# Redesigning a minibinder against YtkD

The target was the 8-oxo-dGTP diphosphatase YtkD from Betaproteobacteria.

Target sequence: MNVLEDRKNERLPSDLARRATAIIEMPDGVLVTASRGGRYNLPGGKANRGELRSQALIREIREETGLRINSMLYLFDHITPFNAHKVYLCIAQGQPKPQNEIERIALVSSPDTDMDLFVEGRAILRRYARLRNEETAKGEALRALLGLARYIAKVD

Starting minibinder: MIYRIKLRVNPEKGDPIEIILINPDFKLDDKELEELLKHLEKVKKALEKYFGVPVEIEVKSKD

In silico complex, binder last:
Amino acid sequence: MNVLEDRKNERLPSDLARRATAIIEMPDGVLVTASRGGRYNLPGGKANRGELRSQALIREIREETGLRINSMLYLFDHITPFNAHKVYLCIAQGQPKPQNEIERIALVSSPDTDMDLFVEGRAILRRYARLRNEETAKGEALRALLGLARYIAKVD
Amino acid sequence: MIYRIKLRVNPEKGDPIEIILINPDFKLDDKELEELLKHLEKVKKALEKYFGVPVEIEVKSKD
Repeated sequence: MNVLEDRKNERLPSDLARRATAIIEMPDGVLVTASRGGRYNLPGGKANRGELRSQALIREIREETGLRINSMLYLFDHITPFNAHKVYLCIAQGQPKPQNEIERIALVSSPDTDMDLFVEGRAILRRYARLRNEETAKGEALRALLGLARYIAKVD
Repeated sequence: MIYRIKLRVNPEKGDPIEIILINPDFKLDDKELEELLKHLEKVKKALEKYFGVPVEIEVKSKD
């Protein structure tokens, strides 16, 4: 019996890509992005060696959309077979534009959208929607940050 | 007027606390600043409840 060979296909937590993923609420929904020929996903990316996931997220959002993050609230981890996401609610300034490898951007008002979303992004949006309605300190913080983000967009 | 606004988590607590940084400059008149501060106060109170530590709002004029 070759137990080590049987475990080769199993992903260990330390083998997962370290990703940072942003929830950016715009007036008409949450910002999602797609590369050429790709499905829509929440914006973000991998942290480089020696880079914190929060640092990676600030960099990736600027590169992908031109938006400048001015604040972040850690929401939760989302672990998949390939990725370990840290998911953040972000307040950002500027007008989003597709940049670099991003071909398209869109806004999602519901996790049940018929938009072609990656499974991971849709799952994160569903969890976010549940969290946003919670009667907890985290839910209150999230709702307060959304009010702030909407006002910043209004005066920006 | 251009205002720089920061939210600061009390650094004297022992455990790591995720810090939310507000780093942009805002061009605001007096009414807009007043309204922004109302939103920031709501955020401050909610974050203090969530983190269990003091959160401070810092506002500085650039002009």

Every structure and binding outcome here is a computational prediction, and none was measured in an experiment.

## 1. V43I

V43I, in the binder's helix, made a far poorer predicted binder than the starting design. Valine had rested against target residues A144, L145 and L148, whereas the isoleucine variant could not be placed with confidence. Isoleucine is only one carbon larger, which suggests a hydrophobic spot with little spare room.

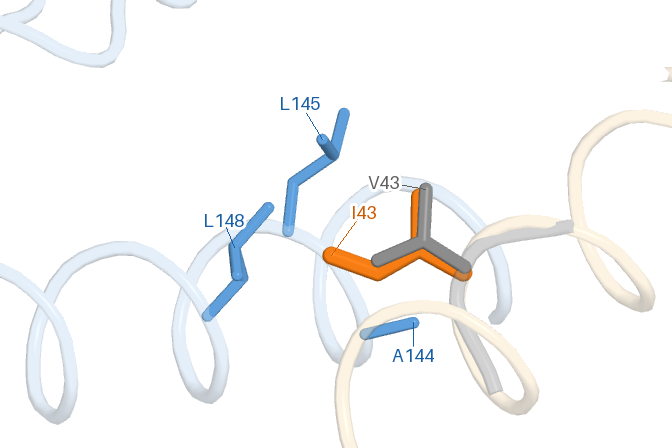
V43I laid onto the earlier pose, with the old side chain in gray, the new one in orange and target residues A144, L145 and L148 in blue. Only one of the repeated predictions is pictured each time, with dashes for its possible hydrogen bonds; some don't hold up in repeat predictions, and the text doesn't count them.

## 2. L21V + L28F + E35G + L36Y

L21V + L28F + E35G + L36Y came out behind in the prediction. Originally, binder L21 had grazed target N70 and S71, binder L28 had met target V155, and binder E35 and L36 had leaned on target Y151. The variant had no reliable pose. Glycine may have loosened the helix, or the new rings may have crowded their neighbors, but no single mutation could be blamed.

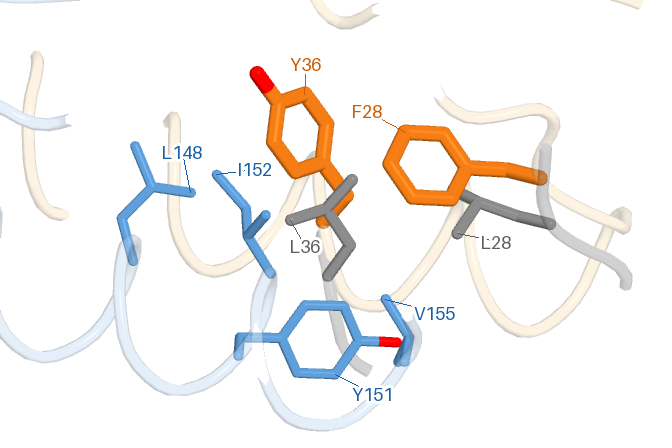
L36Y and L28F, with target residues L148, Y151, I152 and V155.

## 3. I20L

I20L, on the binder's second strand, left predicted binding about the same and was not kept. The pose shifted, and a faint contact with target S71 gave way to an equally faint one with target M72. Neither side chain appeared to offer much packing here.

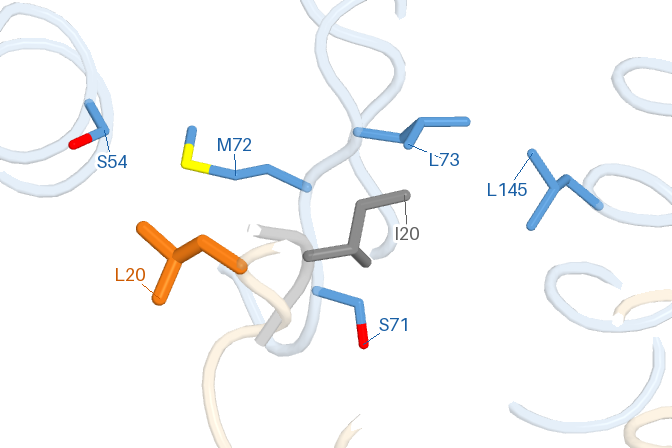
I20L, with target residues including S71, M72 and L73.

## 4. L36W

L36W was expected to hurt badly. The leucine on the binder's helix had lain against target Y151, and with tryptophan no convincing complex emerged. Aromatic rings can stack favorably, but this one was probably too bulky for the space.

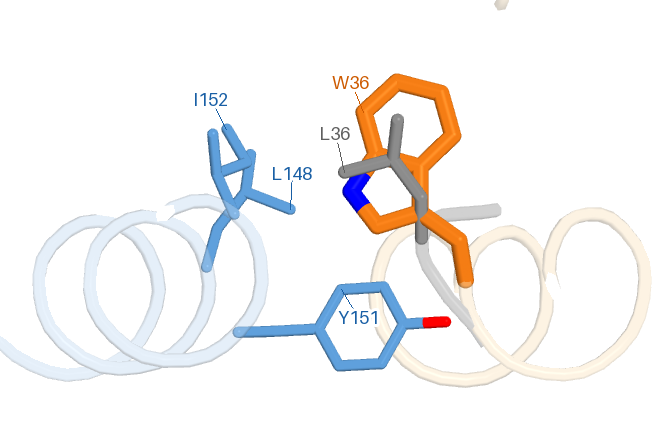
L36W, with target residues L148, Y151 and I152.

## 5. L36A

L36A also fell far behind the starting design in the prediction. Trimming the side chain that had met target Y151 left the binder's placement uncertain. Alanine presumably gave up packing against the target or within the binder. Taken with the tryptophan result, this pointed to a need for something close to leucine's size and shape.

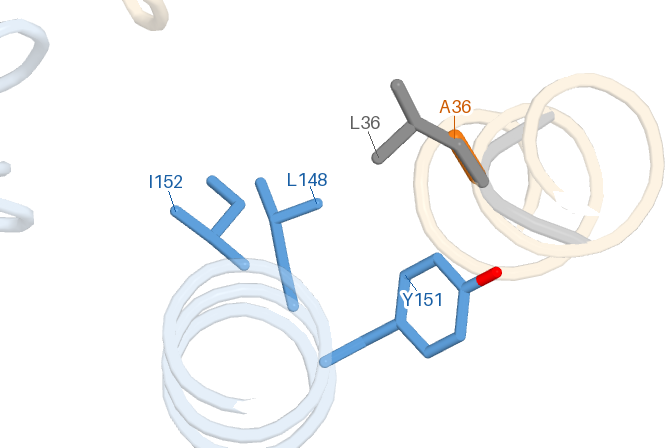
L36A laid onto the earlier pose, with target residues L148, Y151 and I152.

## 6. L7F + F26L + H39Y + Y50L

L7F + F26L + H39Y + Y50L gave a better predicted binder and became the running best. On the binder's first strand, L7 had made no steady target contact, but F7 reached target L148. Binder loop residue 26 moved from target I152 to V155 and D156. Binder Y39 kept histidine's contacts with target G147, L148 and Y151, while binder L50 kept tyrosine's with target A137 and K138.

The pose also shifted, and binder A46 lost touch with target E140. Extra hydrophobic cover for target L148 was a plausible benefit, although the credit belonged to the mutations as a group.

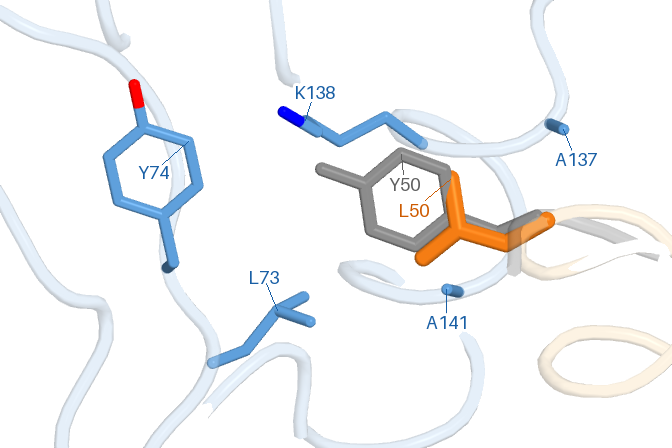
Y50L, with target residues including A137, K138 and A141.

## 7. K49Y

With K49Y, the design dropped far behind the new running best in the prediction. The lysine on the binder's helix had touched target A137 and formed a salt bridge with target E140. Tyrosine yielded no trustworthy pose. It both removed a charge and replaced a flexible chain with a rigid ring, and this variant alone could not separate those effects.

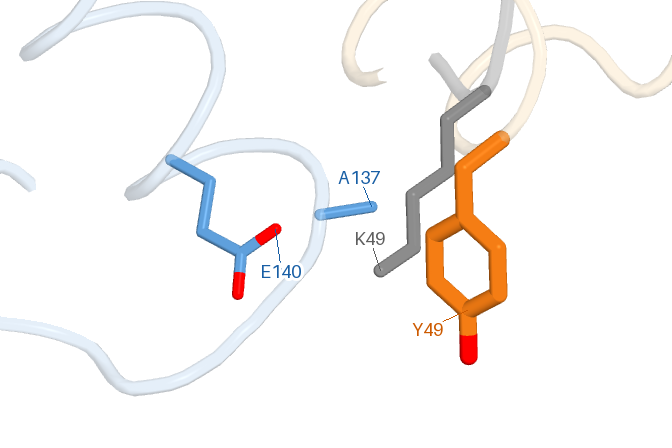
K49Y, with target residues A137 and E140.

## 8. V43I

V43I, now made on the updated running best, was again a much poorer predicted binder. Valine had still been seated against target A144, L145 and L148, and isoleucine again left the complex unresolved. The same result in both backgrounds strengthened the case for a tight size limit.

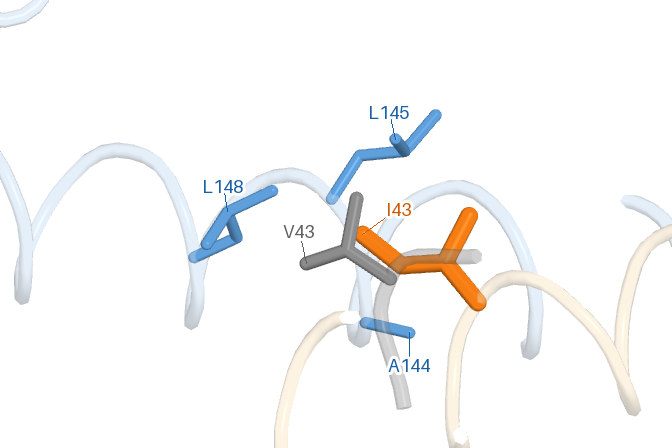
V43I, with target residues A144, L145 and L148.

## 9. I22Y + Y39W + A46S + F51S

The prediction put I22Y + Y39W + A46S + F51S far behind. Binder Y39 had covered target G147, L148 and Y151, and binder A46 had met target A141. Binder I22 had only brushed target N70, and binder F51 had lacked a steady partner. With no dependable pose for the variant, the cause stayed open: larger rings might have clashed, or the serines might have weakened hydrophobic packing.

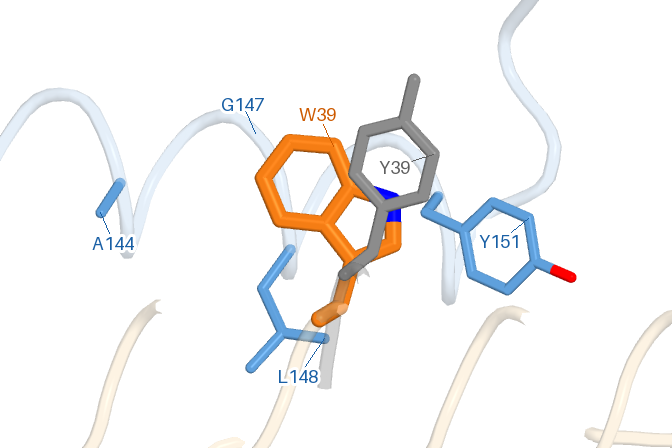
Y39W, with target residues A144, G147, L148 and Y151.

## 10. L50E

L50E was expected to hurt a great deal. Leucine had nestled against target A137 and K138, and although glutamate might seem a natural partner for that lysine, the variant found no clear binding position. Much of a lysine side chain is hydrocarbon, so this patch likely favored nonpolar packing over a partly buried charge.

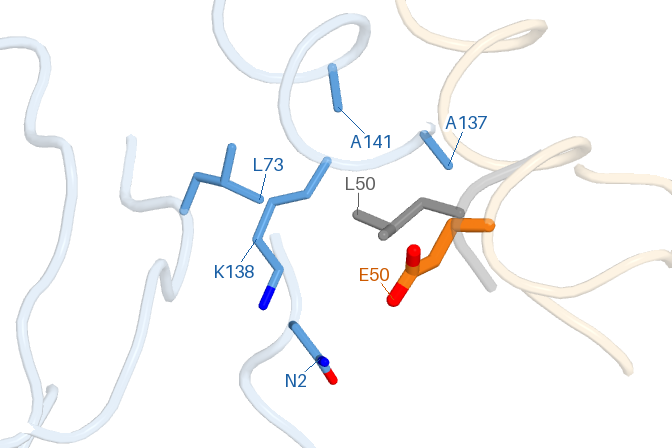
L50E laid onto the earlier pose, with target residues including A137, K138 and A141.

## 11. I22S

I22S came out ahead in the prediction and was carried forward. Isoleucine, on the binder's second strand, had only skimmed target N70, whereas serine formed a hydrogen bond with target Q93. Elsewhere, hydrogen bonds appeared from binder N23 to the backbone of target I152 and from binder E35 to target Y151. Binder A46 regained target E140, while binder L26 lost target D156. A small polar side chain may have suited these polar surroundings and let the wider interface settle.

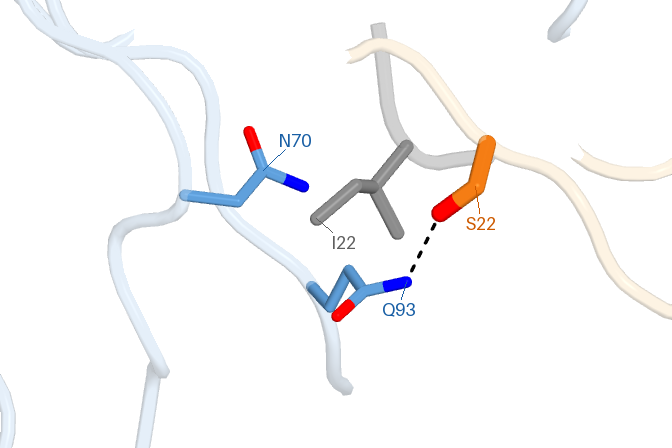
I22S, with the old binder laid onto the new pose and target residues N70 and Q93.

## 12. L26G

L26G made little difference to predicted binding, so leucine stayed. It had packed against target I152 and V155, while glycine hardly reached target D156. Binder E32 gained contact with target V155, but binder D25 came near the like charge of target D156, and the recently gained hydrogen bonds from binder S22, N23 and E35 disappeared. The contacts did not explain why so much change cost so little.

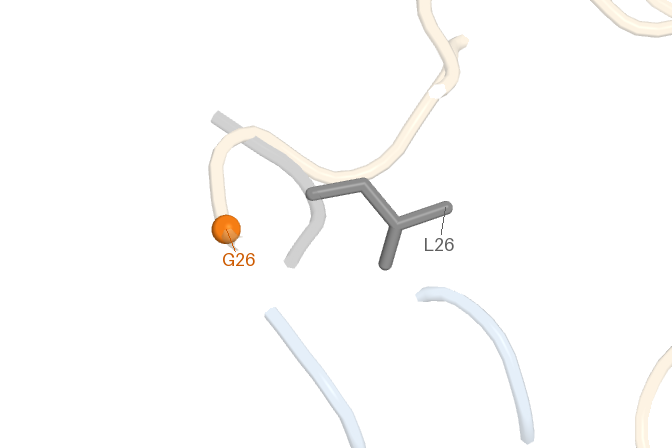
L26G, with the old binder laid onto the new pose and no target residue close enough to draw.

## 13. K49M

K49M finished about level in the prediction and was not adopted. The salt bridge to target E140 vanished, leaving methionine with a glancing contact to target A137. The charge therefore seemed dispensable, making the bulk or rigidity of the ring the likelier problem in K49Y.

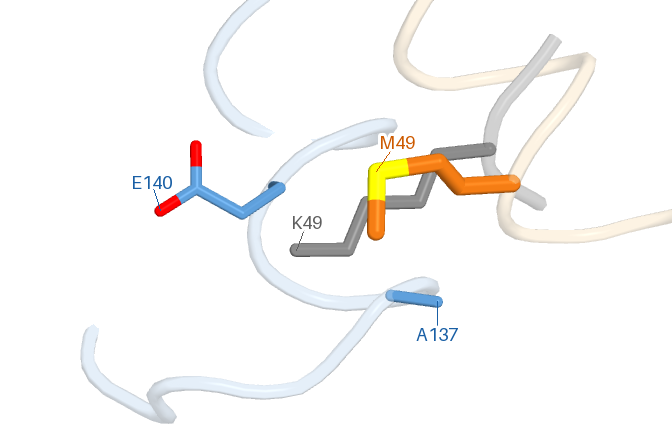
K49M, with target residues A137 and E140.

## 14. E32D

E32D was expected neither to help nor to hurt, and the running best stood. This binder helix position formed a hydrogen bond to target Y151 through its backbone, which probably explained why a shorter side chain was tolerated. Binder E35 lost its own hydrogen bond to that tyrosine at no evident cost.

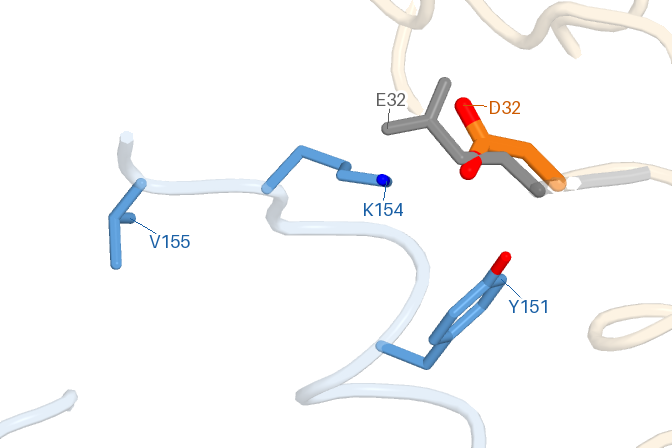
E32D, with target residues Y151, K154 and V155.

## 15. K42Y

K42Y produced a poorer predicted binder. Locally it looked attractive: lysine had scarcely met target A144, while tyrosine packed against it and formed a hydrogen bond with target E140. Binder I19 also gained contact with target L73. However, binder I20 lost its backbone hydrogen bond to target S71, binder L21 left target I91, and binder S22 let go of target Q93. The gain on the helix may have come at the expense of the strand's fit.

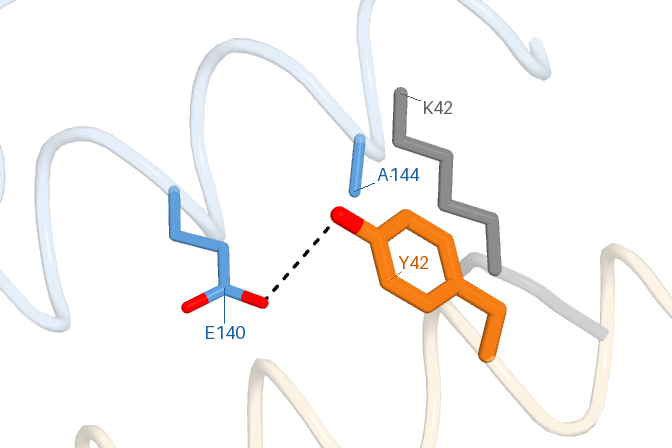
K42Y, with target residues E140 and A144.

## 16. I20L

I20L, repeated in the current background, came out behind in the prediction. The backbone of binder I20 had formed a hydrogen bond with target S71, but leucine left only light contacts with target N70, S71 and I91. Isoleucine branches close to the backbone and tends to favor strands. That may have mattered more in this pose than in the starting design, where the same mutation was neutral.

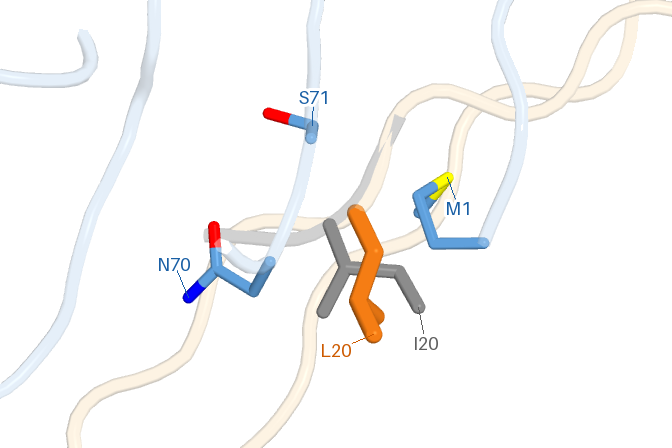
I20L, with target residues M1, N70 and S71.

## 17. L47I

L47I was expected to hurt. Leucine's marginal contact with target A141 disappeared, as did the hydrogen bond between binder S22 and target Q93. With so little direct contact at stake, the cause may have been internal, since isoleucine's branching suits a helix less well and could have disturbed the binder's own packing.

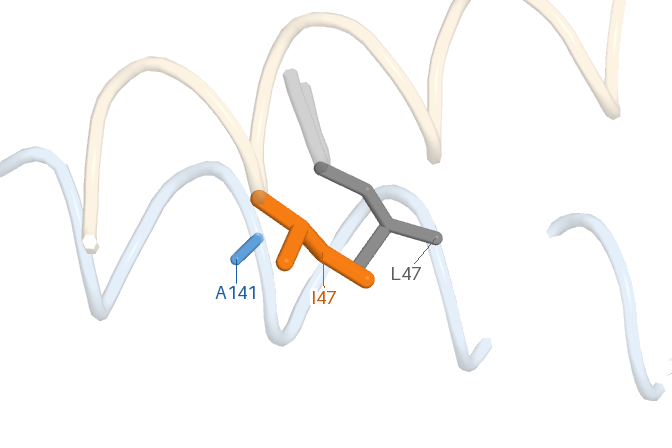
L47I, with target residue A141.

## 18. A46I

A46I made a better predicted binder, which took over as the running best. Isoleucine lay against target E140 and A141, as alanine had, but offered more nonpolar surface. Farther away, binder loop residue D15 packed against target R18 and gained salt bridges with target R18 and R53.

Binder I20, L21 and S22 lost their respective contacts with target S71, I91 and Q93. K42Y had shed the same contacts, so those losses alone evidently did not decide the outcome. Fuller packing, the new salt bridges or both may have supplied the gain.

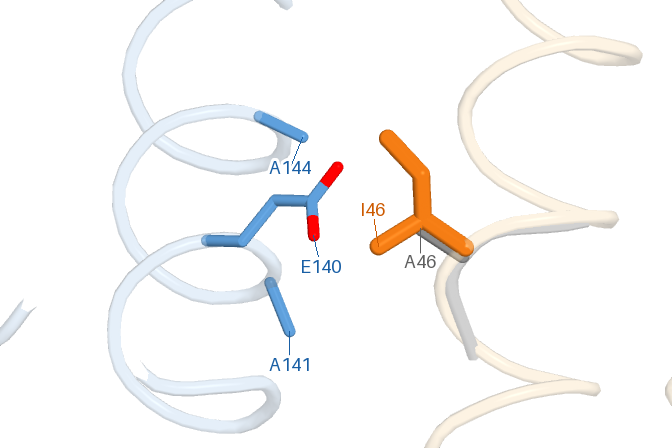
A46I, with the old binder laid onto the new pose and target residues E140, A141 and A144.

## 19. D15K + I19Y + L21F + L50Y

D15K + I19Y + L21F + L50Y landed far behind in the prediction. Reversing the charge at binder position 15 removed the salt bridges to target R18 and R53. Binder Y19 kept target L145 but lost L73 and Y74, and binder P16, I17 and E18 lost their packing around target L52 and K86.

There were gains, as binder F21 added target L145 and binder Y50 added target A141. The losses along the loop and strand apparently outweighed them, though no mutation's share was isolated.

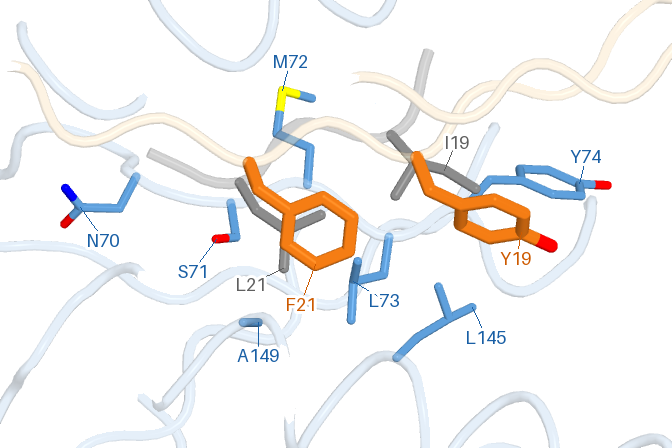
L21F and I19Y, with target residues including L73, Y74, L145 and A149.

## The final design

The best design overall was variant 18, a far better predicted binder than the start. It carried L7F + I22S + F26L + H39Y + A46I + Y50L.

Final sequence: MIYRIKFRVNPEKGDPIEIILSNPDLKLDDKELEELLKYLEKVKKILEKLFGVPVEIEVKSKD

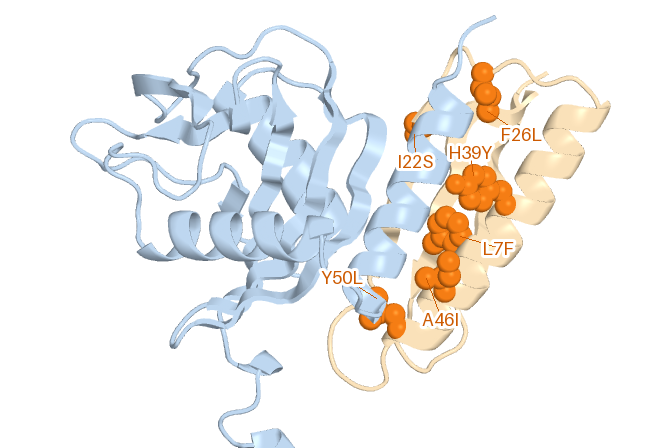
The whole final complex, with the target in pale blue, the binder in pale orange and side chains that differ from the start as orange spheres.

## What this target wants from a binder

The predictions favored a binder helix with a closely fitted nonpolar face against the target's helical stretch from A137 to I152. That meant leucine at binder position 36 against target Y151, valine at 43 against target A144 and L148, and isoleucine at 46 over target E140 and A141. Binder F7 and Y39 added aromatic cover around target L148, and binder L50 met target A137 and K138, though their benefit was seen only in combination, along with L26.

The binder's second strand carried the other side of the modelled interface. Its I20 and S22 paired backbone to backbone with target M72 and N70, with isoleucine favored at 20 and a small polar residue at 22. Hydrophobic binder I19 and L21 packed around target L73, and acidic binder D15 faced target R18 and R53.

On the binder, the predictions argued against extra bulk at 43, a much larger or smaller residue at 36, glutamate at 50, tyrosine at 42 or 49, and isoleucine at 47. They tolerated glycine at 26, aspartate at 32 and methionine at 49. Overall, they favored side chains sized to let the helix and strand sit on the target together.